Engineer: The target is nucleoside diphosphate kinase, which transfers phosphate between nucleotides.

Target sequence: MDRTFIMIKPDGIQRGLVGEIIHRFEMRGMKIVALKLMKISEELAQKHYAEHVGKKFFPTLLKYITSAPVIVAIIEGLDAVQQVRKMVGSTLPSEAAVGTIRHDYGQELPLNVIHASDSHSSAEREIGLYFDDDEILEYELDEYKWVFSFQDD

The starting minibinder has 93 residues: QSLAEIEEEFKRELRELEEAGDTEAIEELLERYEARLDEIEEEAPDDEAYRVYLYLLMDQLQILRAEALIAIAAIGGSDAAEEELEDFEAAFS

A model of the two together, with the target as the first chain:
């Protein structure tokens, strides 16, 4: 089991897609271990997007991502980093596979609805940027016996 | 004067210039619309949905312009426009 970070971006919230997106992860048998609505500060956005500072588009990206609330969450599951990226689809909605979030709800960049961590190291970094330890909850789901083949005698 | 009307105007004008192969006019088109959107931002209402759309529209115009330049350039496209799209994709990944 591992954990990944997702962010439903301001366009995803304006589209009314929060419930639909969260539902997809739950239907897959994945567990939500943290979830909040928040507004990203400029300081936090500069840390999250640090590798893009200085690009021509960075000022408008910064204005966009700080202009309205986002939903951030931590999703736990088997191979969660890779599997959540697969469910999200490719960056360009026009190239995203049928059945992915970006294919089903997006038309074109920059309006691609959702962010998900692209590696285990990015997931650890982004989780640490957005969540304090007391916001991450350890709990059990009774349905796990129907999702995983555990051998617990 | 809605942002959606501005978006459609830009796309329409961009398609015509792309079909004509006029790269200089495409750059002038982007500059003109960027100036127009900057002016709109100065007077923009305190409305989060409006501002989200405005800033996404500003990013979208840059993306659409770069795509048009790549389509005009023969095999391989413009190196600068291709690099710009790669940077956008990384940021929105």
């Amino acid at each position: 089991m591992d954990r990944t970070f997702i962010m439903i971006k301001p366009d995803g919230i304006q589209r009314g897609l929060v419930g639909e997106i969260i539902h997809r992860f739950e239907m897959r048998g994945m567990k939500i271990v943290a979830l909040k609505l928040m507004k990203i500060s400029e300081e936090l956005a500069q840390k999250h997007y640090a590798e893009h500072v200085g690009k021509k588009f960075f000022p408008t990206l910064l204005k966009y991502i700080t202009s309205a609330p986002v939903i951030v969450a931590i999703i736990e599951g088997l191979d969660a980093v890779q599997q959540v990226r697969k469910m999200v689809g490719s960056t360009l909605p026009s190239e995203a596979a049928v059945g992915t979030i970006r294919h089903d709800y997006g038309q074109e960049l920059p309006l691609n609805v959702i962010h998900a961590s692209d590696s285990h190291s990015s997931a650890e970094r982004e989780i640490g940027l957005y969540f304090d330890d007391d916001e991450i909850l350890e709990y059990e789901l009774d349905e796990y016996k129907w999702v995983f083949s555990f051998q617990d005698d | 004067q809605s942002l959606a009307e501005i978006e459609e105007e830009f796309k329409r004008e961009l398609r015509e210039l792309e079909e004509a192969g006029d790269t200089e006019a495409i750059e002038e088109l982007l500059e003109r619309y960027e100036a127009r959107l900057d002016e709109i931002e100065e007077e923009a209402p305190d409305d989060e949905a409006y501002r989200v759309y405005l800033y996404l529209l500003m990013d979208q115009l840059q993306i659409l312009r770069a795509e048009a330049l790549i389509a005009i350039a023969a095999i391989g496209g413009s190196d600068a426009a291709e690099e710009e799209l790669e940077d956008f994709e990384a940021a929105f990944s």

Where does it sit?

Analyst: Its third and fourth helices cover target F57, L61, Y64 and the loop around P110, with target K39, K63 and E108 at the rim. All structures and binding effects here are model predictions, not experimental findings.

Engineer: Binder F88, in helix 4, packs on target F57. Is F88M a predicted gain, loss or neutral?

Analyst: A gain, so it enters the parent sequence. M88 still meets F57, while binder F92 adds contact with target Y64. Flexible methionine may let the helix settle better.

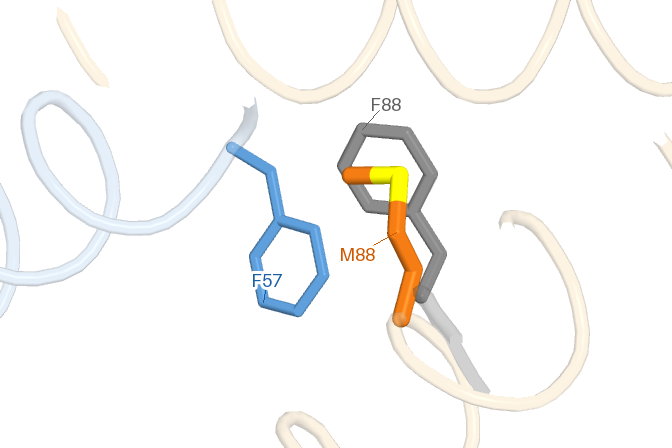
F88M beside target F57, with the old side chain gray, the new one orange and target residues blue. These views use one predicted model apiece and draw its polar contacts as dashes; only those that persist from model to model count as bonds in the text.

Engineer: Binder Q60, in helix 3, hydrogen-bonds to target E108 and rests on P110. Can Q60L be regarded as beneficial?

Analyst: No, it is predicted to be strongly detrimental. No reliable pose emerges. Leucine cannot hydrogen-bond to E108, which probably matters.

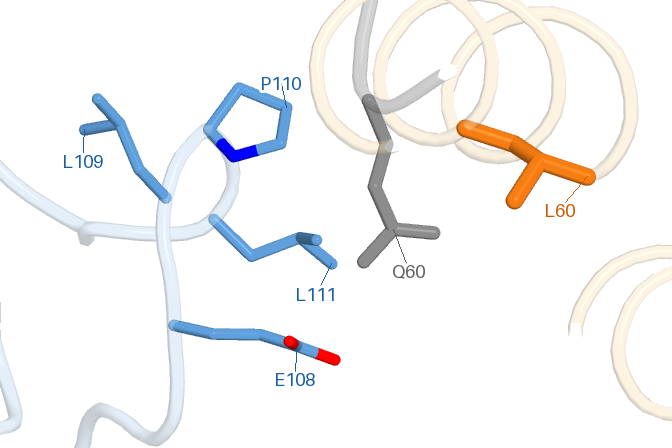
Q60L overlaid on the parent's pose, near target E108, L109, P110 and L111.

Engineer: Summarise the effect of E28R, Q62M and I75P together. Only Q62 touches the target, at F57.

Analyst: Greatly enhanced predicted binding, and all three are carried forward. M62 lies against target K56 and F57, and binder E34 gains a salt bridge to K56. Methionine plausibly suits the aromatic ring, but R28 and P75, though away from the target, could contribute too.

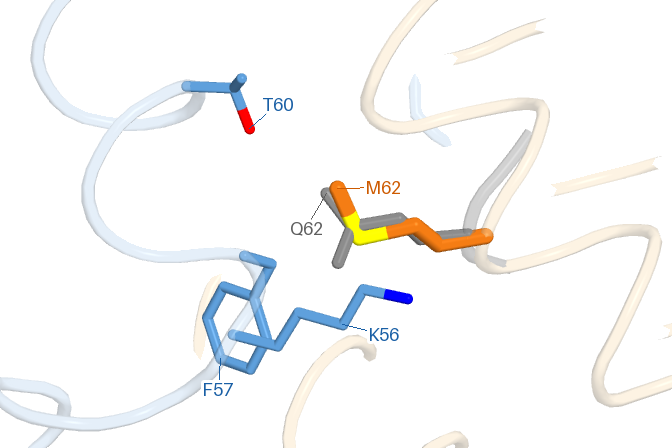
Q62M with target K56, F57 and T60.

Engineer: Binder E48, in helix 3, pairs with target K39 and touches A68. How would you label E48M?

Analyst: A large predicted loss. The binder has no dependable placement. Uncharged methionine gives up the salt bridge, which may anchor this end of the helix.

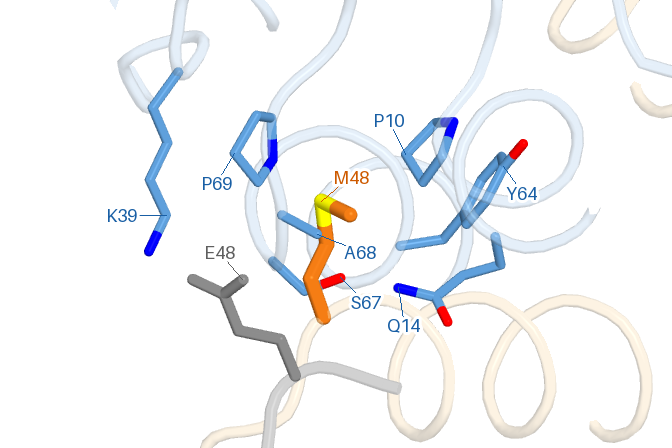
E48M overlaid on the parent's pose, near target K39, S67 and A68.

Engineer: Binder E89, in helix 4, contacts target L92. Does E89R help?

Analyst: No, it is predicted to be inconsequential, so E89 stays. Arginine also reaches L92, suggesting that this contact depends on the side chain's carbon stretch more than its charge.

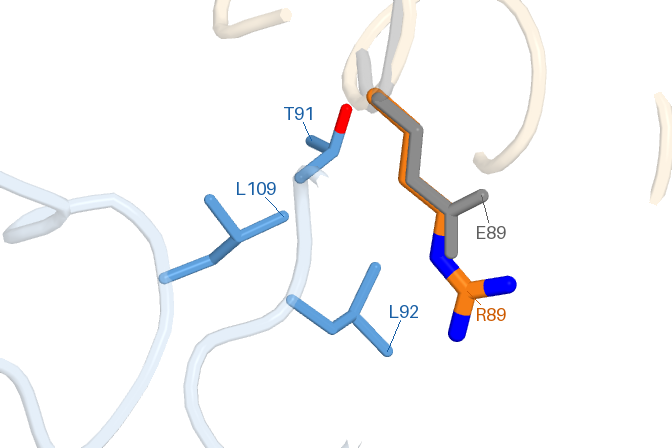
E89R with target T91, L92 and L109.

Engineer: Binder E41 forms a salt bridge with target K63, and A49 grazes Q14. What follows from E41L with A49L?

Analyst: Sharply reduced predicted binding. L41 loses hold of the target, while L49 presses on Q14 and binder V52 leaves target P10. Lost charge pairing, extra bulk or both could be responsible.

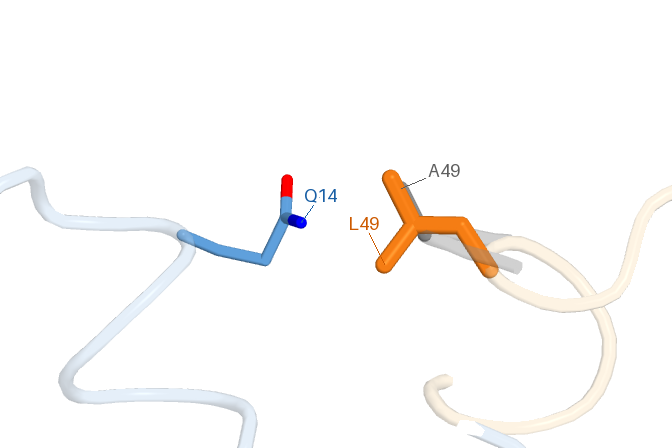
A49L beside target Q14.

Engineer: Binder E89 touches target L92. Binder F92 packs among target L61, Y64, L109 and P110, with backbone bonds to K9 and N112. Gain, loss or neutral for E89L with F92H?

Analyst: A predicted loss. L89 adds contact with L109 and H92 hydrogen-bonds to K9, but position 92 lets go of L61 and Y64. This hydrophobic pocket probably prefers phenylalanine, though neither change is tested alone.

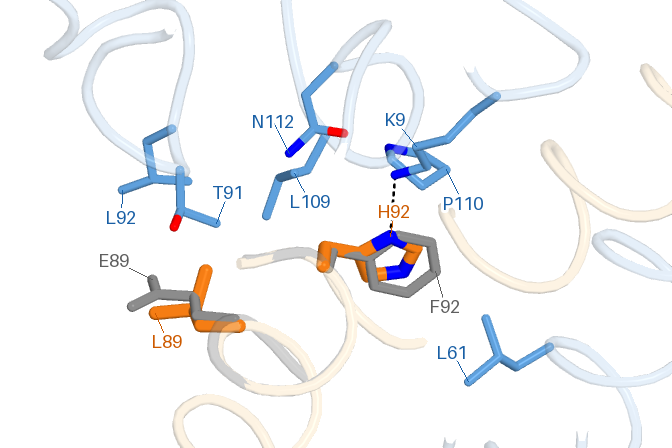
F92H and E89L with target K9, L61, L92, L109 and P110.

Engineer: Binder K11 pairs with target E108, E48 pairs with K39, and V52 sits on P10 and Y64. Is combining K11I, E48L and V52W beneficial?

Analyst: No, it is expected to be highly detrimental. W52 spreads onto target D11, Q14 and A68 and hydrogen-bonds to S67, but both salt bridges vanish. The broader contact apparently cannot compensate, and tryptophan may itself crowd the site.

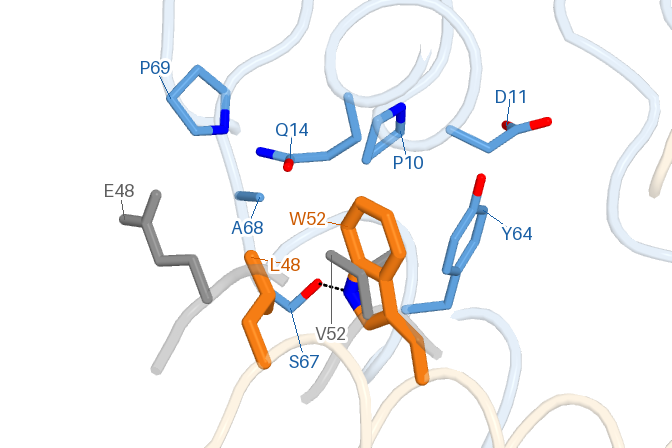
V52W and E48L with target P10, D11, Q14, Y64, S67 and A68.

Engineer: In helix 3, binder L56 touches target D11, Y64, P110 and L111, and I63 touches L109 and P110. Summarise L56F with I63P.

Analyst: Much weaker predicted binding. The complex has no trustworthy pose. Proline may break the helix, or phenylalanine may overfill the space leucine occupies.

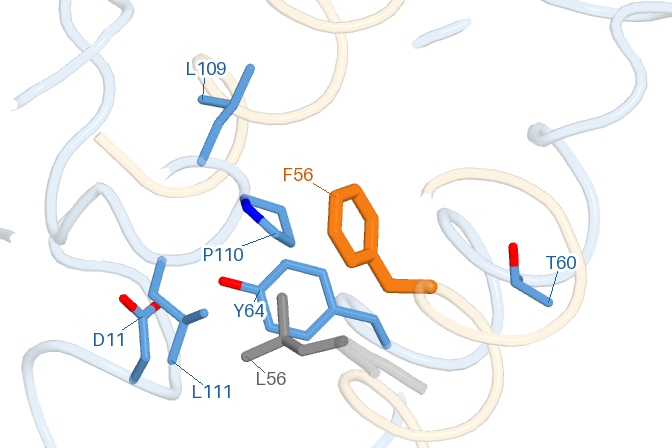
L56F overlaid on the parent's pose, near target D11, Y64, P110 and L111.

Engineer: Binder L14, in helix 1, makes no lasting target contact. What label does L14I get?

Analyst: Neutral in the prediction, and it is not kept. Isoleucine also stays clear of the target, and the fold presumably tolerates so similar a side chain.

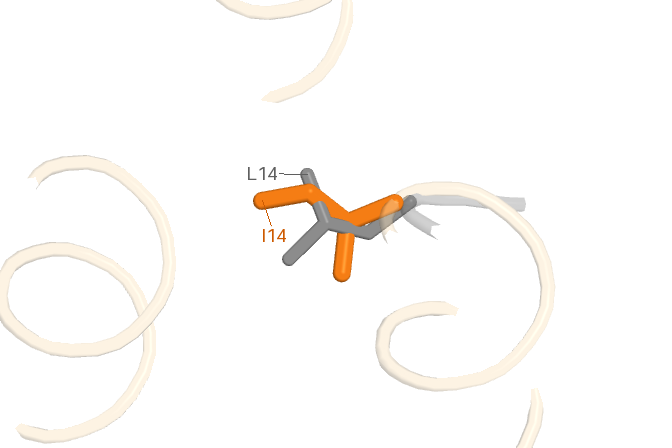
L14I, with no target residue close enough to draw.

Engineer: Binder K11 bridges to target E108, and A49 just brushes Q14. Is K11Y with A49L an advantage?

Analyst: No, a large predicted setback. Y11 only skims E108, and L49 again meets Q14. Both designs with A49L also sacrifice a salt bridge, so leucine's share of the harm is unclear.

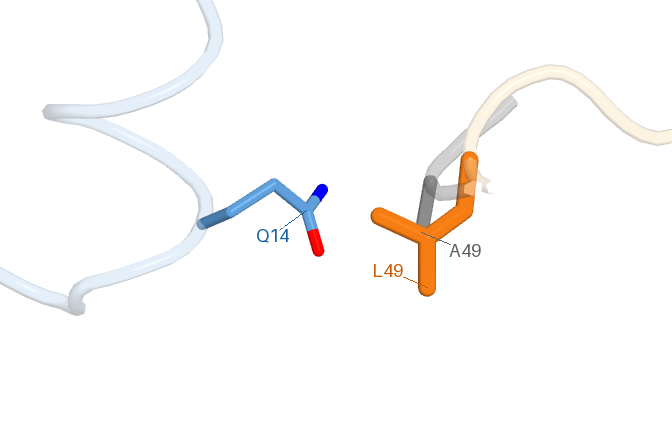
A49L next to target Q14.

Engineer: Binder A49 lies by target Q14, Y55 packs on K63, Y64 and S67, and E89 touches L92. What do A49D, Y55W and E89D do together?

Analyst: They greatly reduce predicted binding. D49 finds no partner, W55 trades Y64 and S67 for T60, and D89 hydrogen-bonds to target T91. Binder E48 loses its bridge to K39, suggesting that helix 3 is dislodged, though no single change can be blamed.

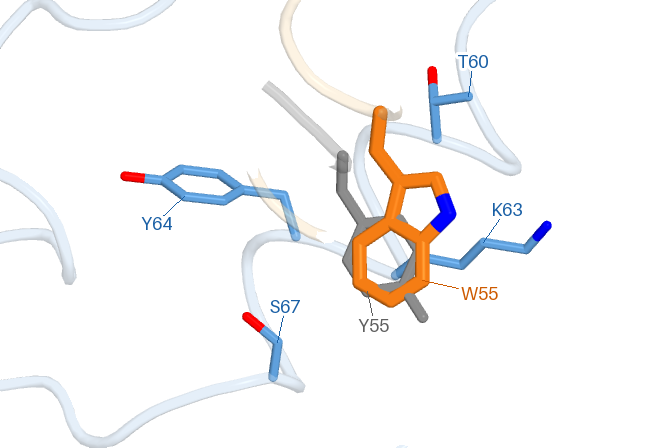
Y55W with target T60, K63, Y64 and S67.

Engineer: Binder V52 rests on target P10 and Y64, and M62 on K56 and F57. How would you classify V52R with M62Y?

Analyst: A large predicted loss. Y62 keeps methionine's partners, but R52 leaves P10 for S67 and A68, and binder R65 ends up near like-charged target K56. Together with the V52W design, this hints that position 52 prefers something small, though neither design isolates it.

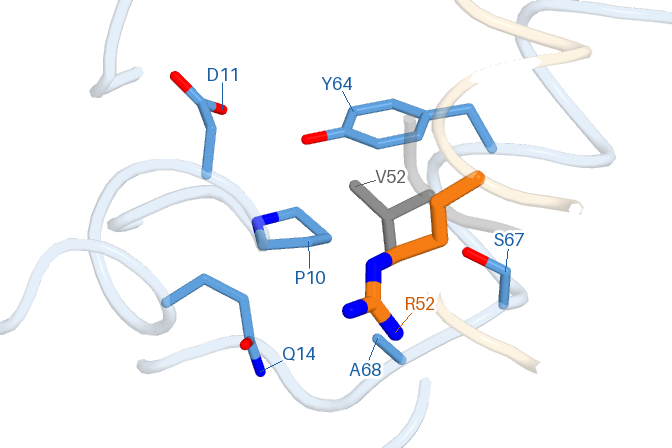
V52R with target P10, Y64, S67 and A68.

Engineer: Binder E43, in helix 2, has no stable target contact. Is E43H beneficial?

Analyst: No, it makes little predicted difference and is left out. Histidine finds no partner either, which probably explains the indifference.

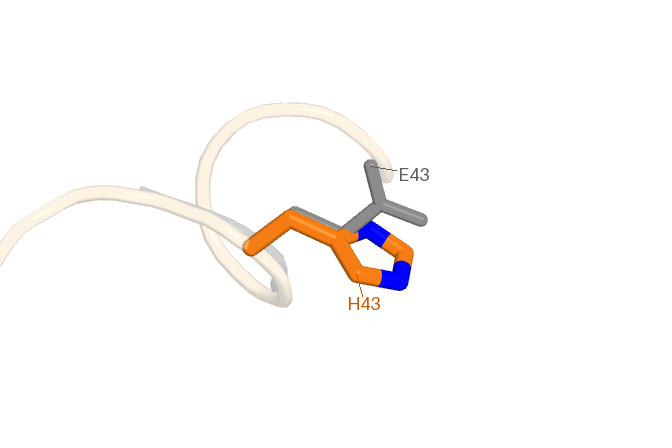
E43H, with no target residue near enough to show.

Engineer: Binder D59 hydrogen-bonds to and packs on target T60, while I63 lies on L109 and P110. Summarise D59E with I63L.

Analyst: Essentially unaltered predicted binding, so the parent sequence stands. E59 touches T60 and P110 and hydrogen-bonds to the backbone of target L61, while L63 keeps isoleucine's partners. Both changes seem to preserve the local chemistry.

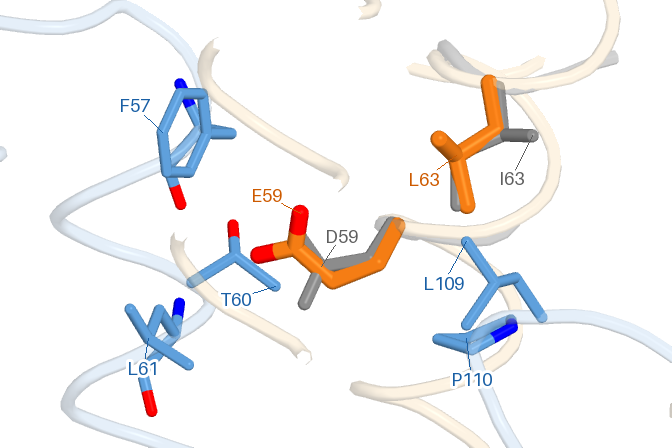
D59E and I63L with target T60, L61, L109 and P110.

Engineer: Binder A25, in helix 2, is off the interface, and D59 hydrogen-bonds to target T60. Gain, loss or neutral for A25G with D59L?

Analyst: A predicted gain, and both are kept. L59 gives up the hydrogen bond but nestles among target T60, L61, Y64 and P110. Replacing a charge with leucine in this hydrophobic setting is the likely reason, although G25 may contribute.

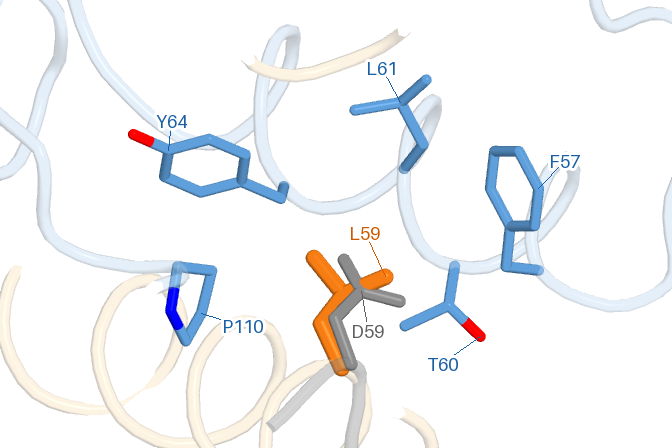
D59L with target T60, L61, Y64 and P110.

Engineer: Which design is best overall?

Analyst: That one, carrying A25G, E28R, D59L, Q62M, I75P and F88M. It has a confidently modelled interface and is predicted to bind far better than the start.

Its sequence is: QSLAEIEEEFKRELRELEEAGDTEGIERLLERYEARLDEIEEEAPDDEAYRVYLYLLMLQLMILRAEALIAIAAPGGSDAAEEELEDMEAAFS

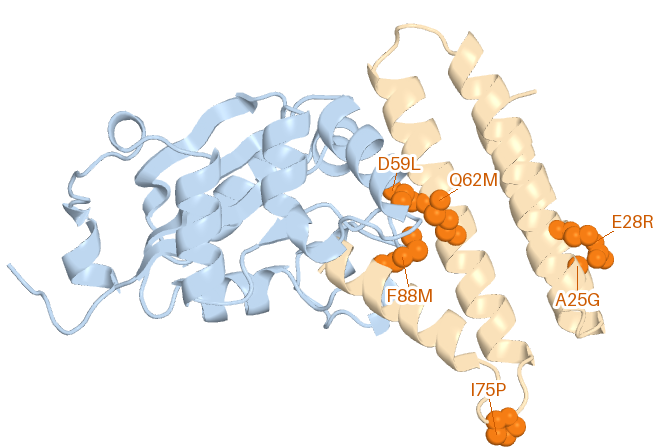
The final complex, with the target pale blue, the binder pale orange and side chains that differ from the start as orange spheres.

Engineer: What does this target want from a binder?

Analyst: The predictions favor a hydrophobic core along helices 3 and 4. Binder V52, Y55, L56 and L59 surround target Y64, M62 and M88 meet target F57, and I63 and F92 cover target L109 and P110. Position 63 appears to accept leucine too.

They also favor polar anchors around that core: binder K11 and Q60 for target E108, and binder E34, E41, E48 and D87 for target K56, K63, K39 and K55 respectively. The clearest things to avoid are hydrophobic replacements for binder E48 or Q60. Evidence from combined changes also argues against removing K11 or E41, enlarging positions 49, 52, 55 or 56, putting proline in helix 3, or making position 92 polar.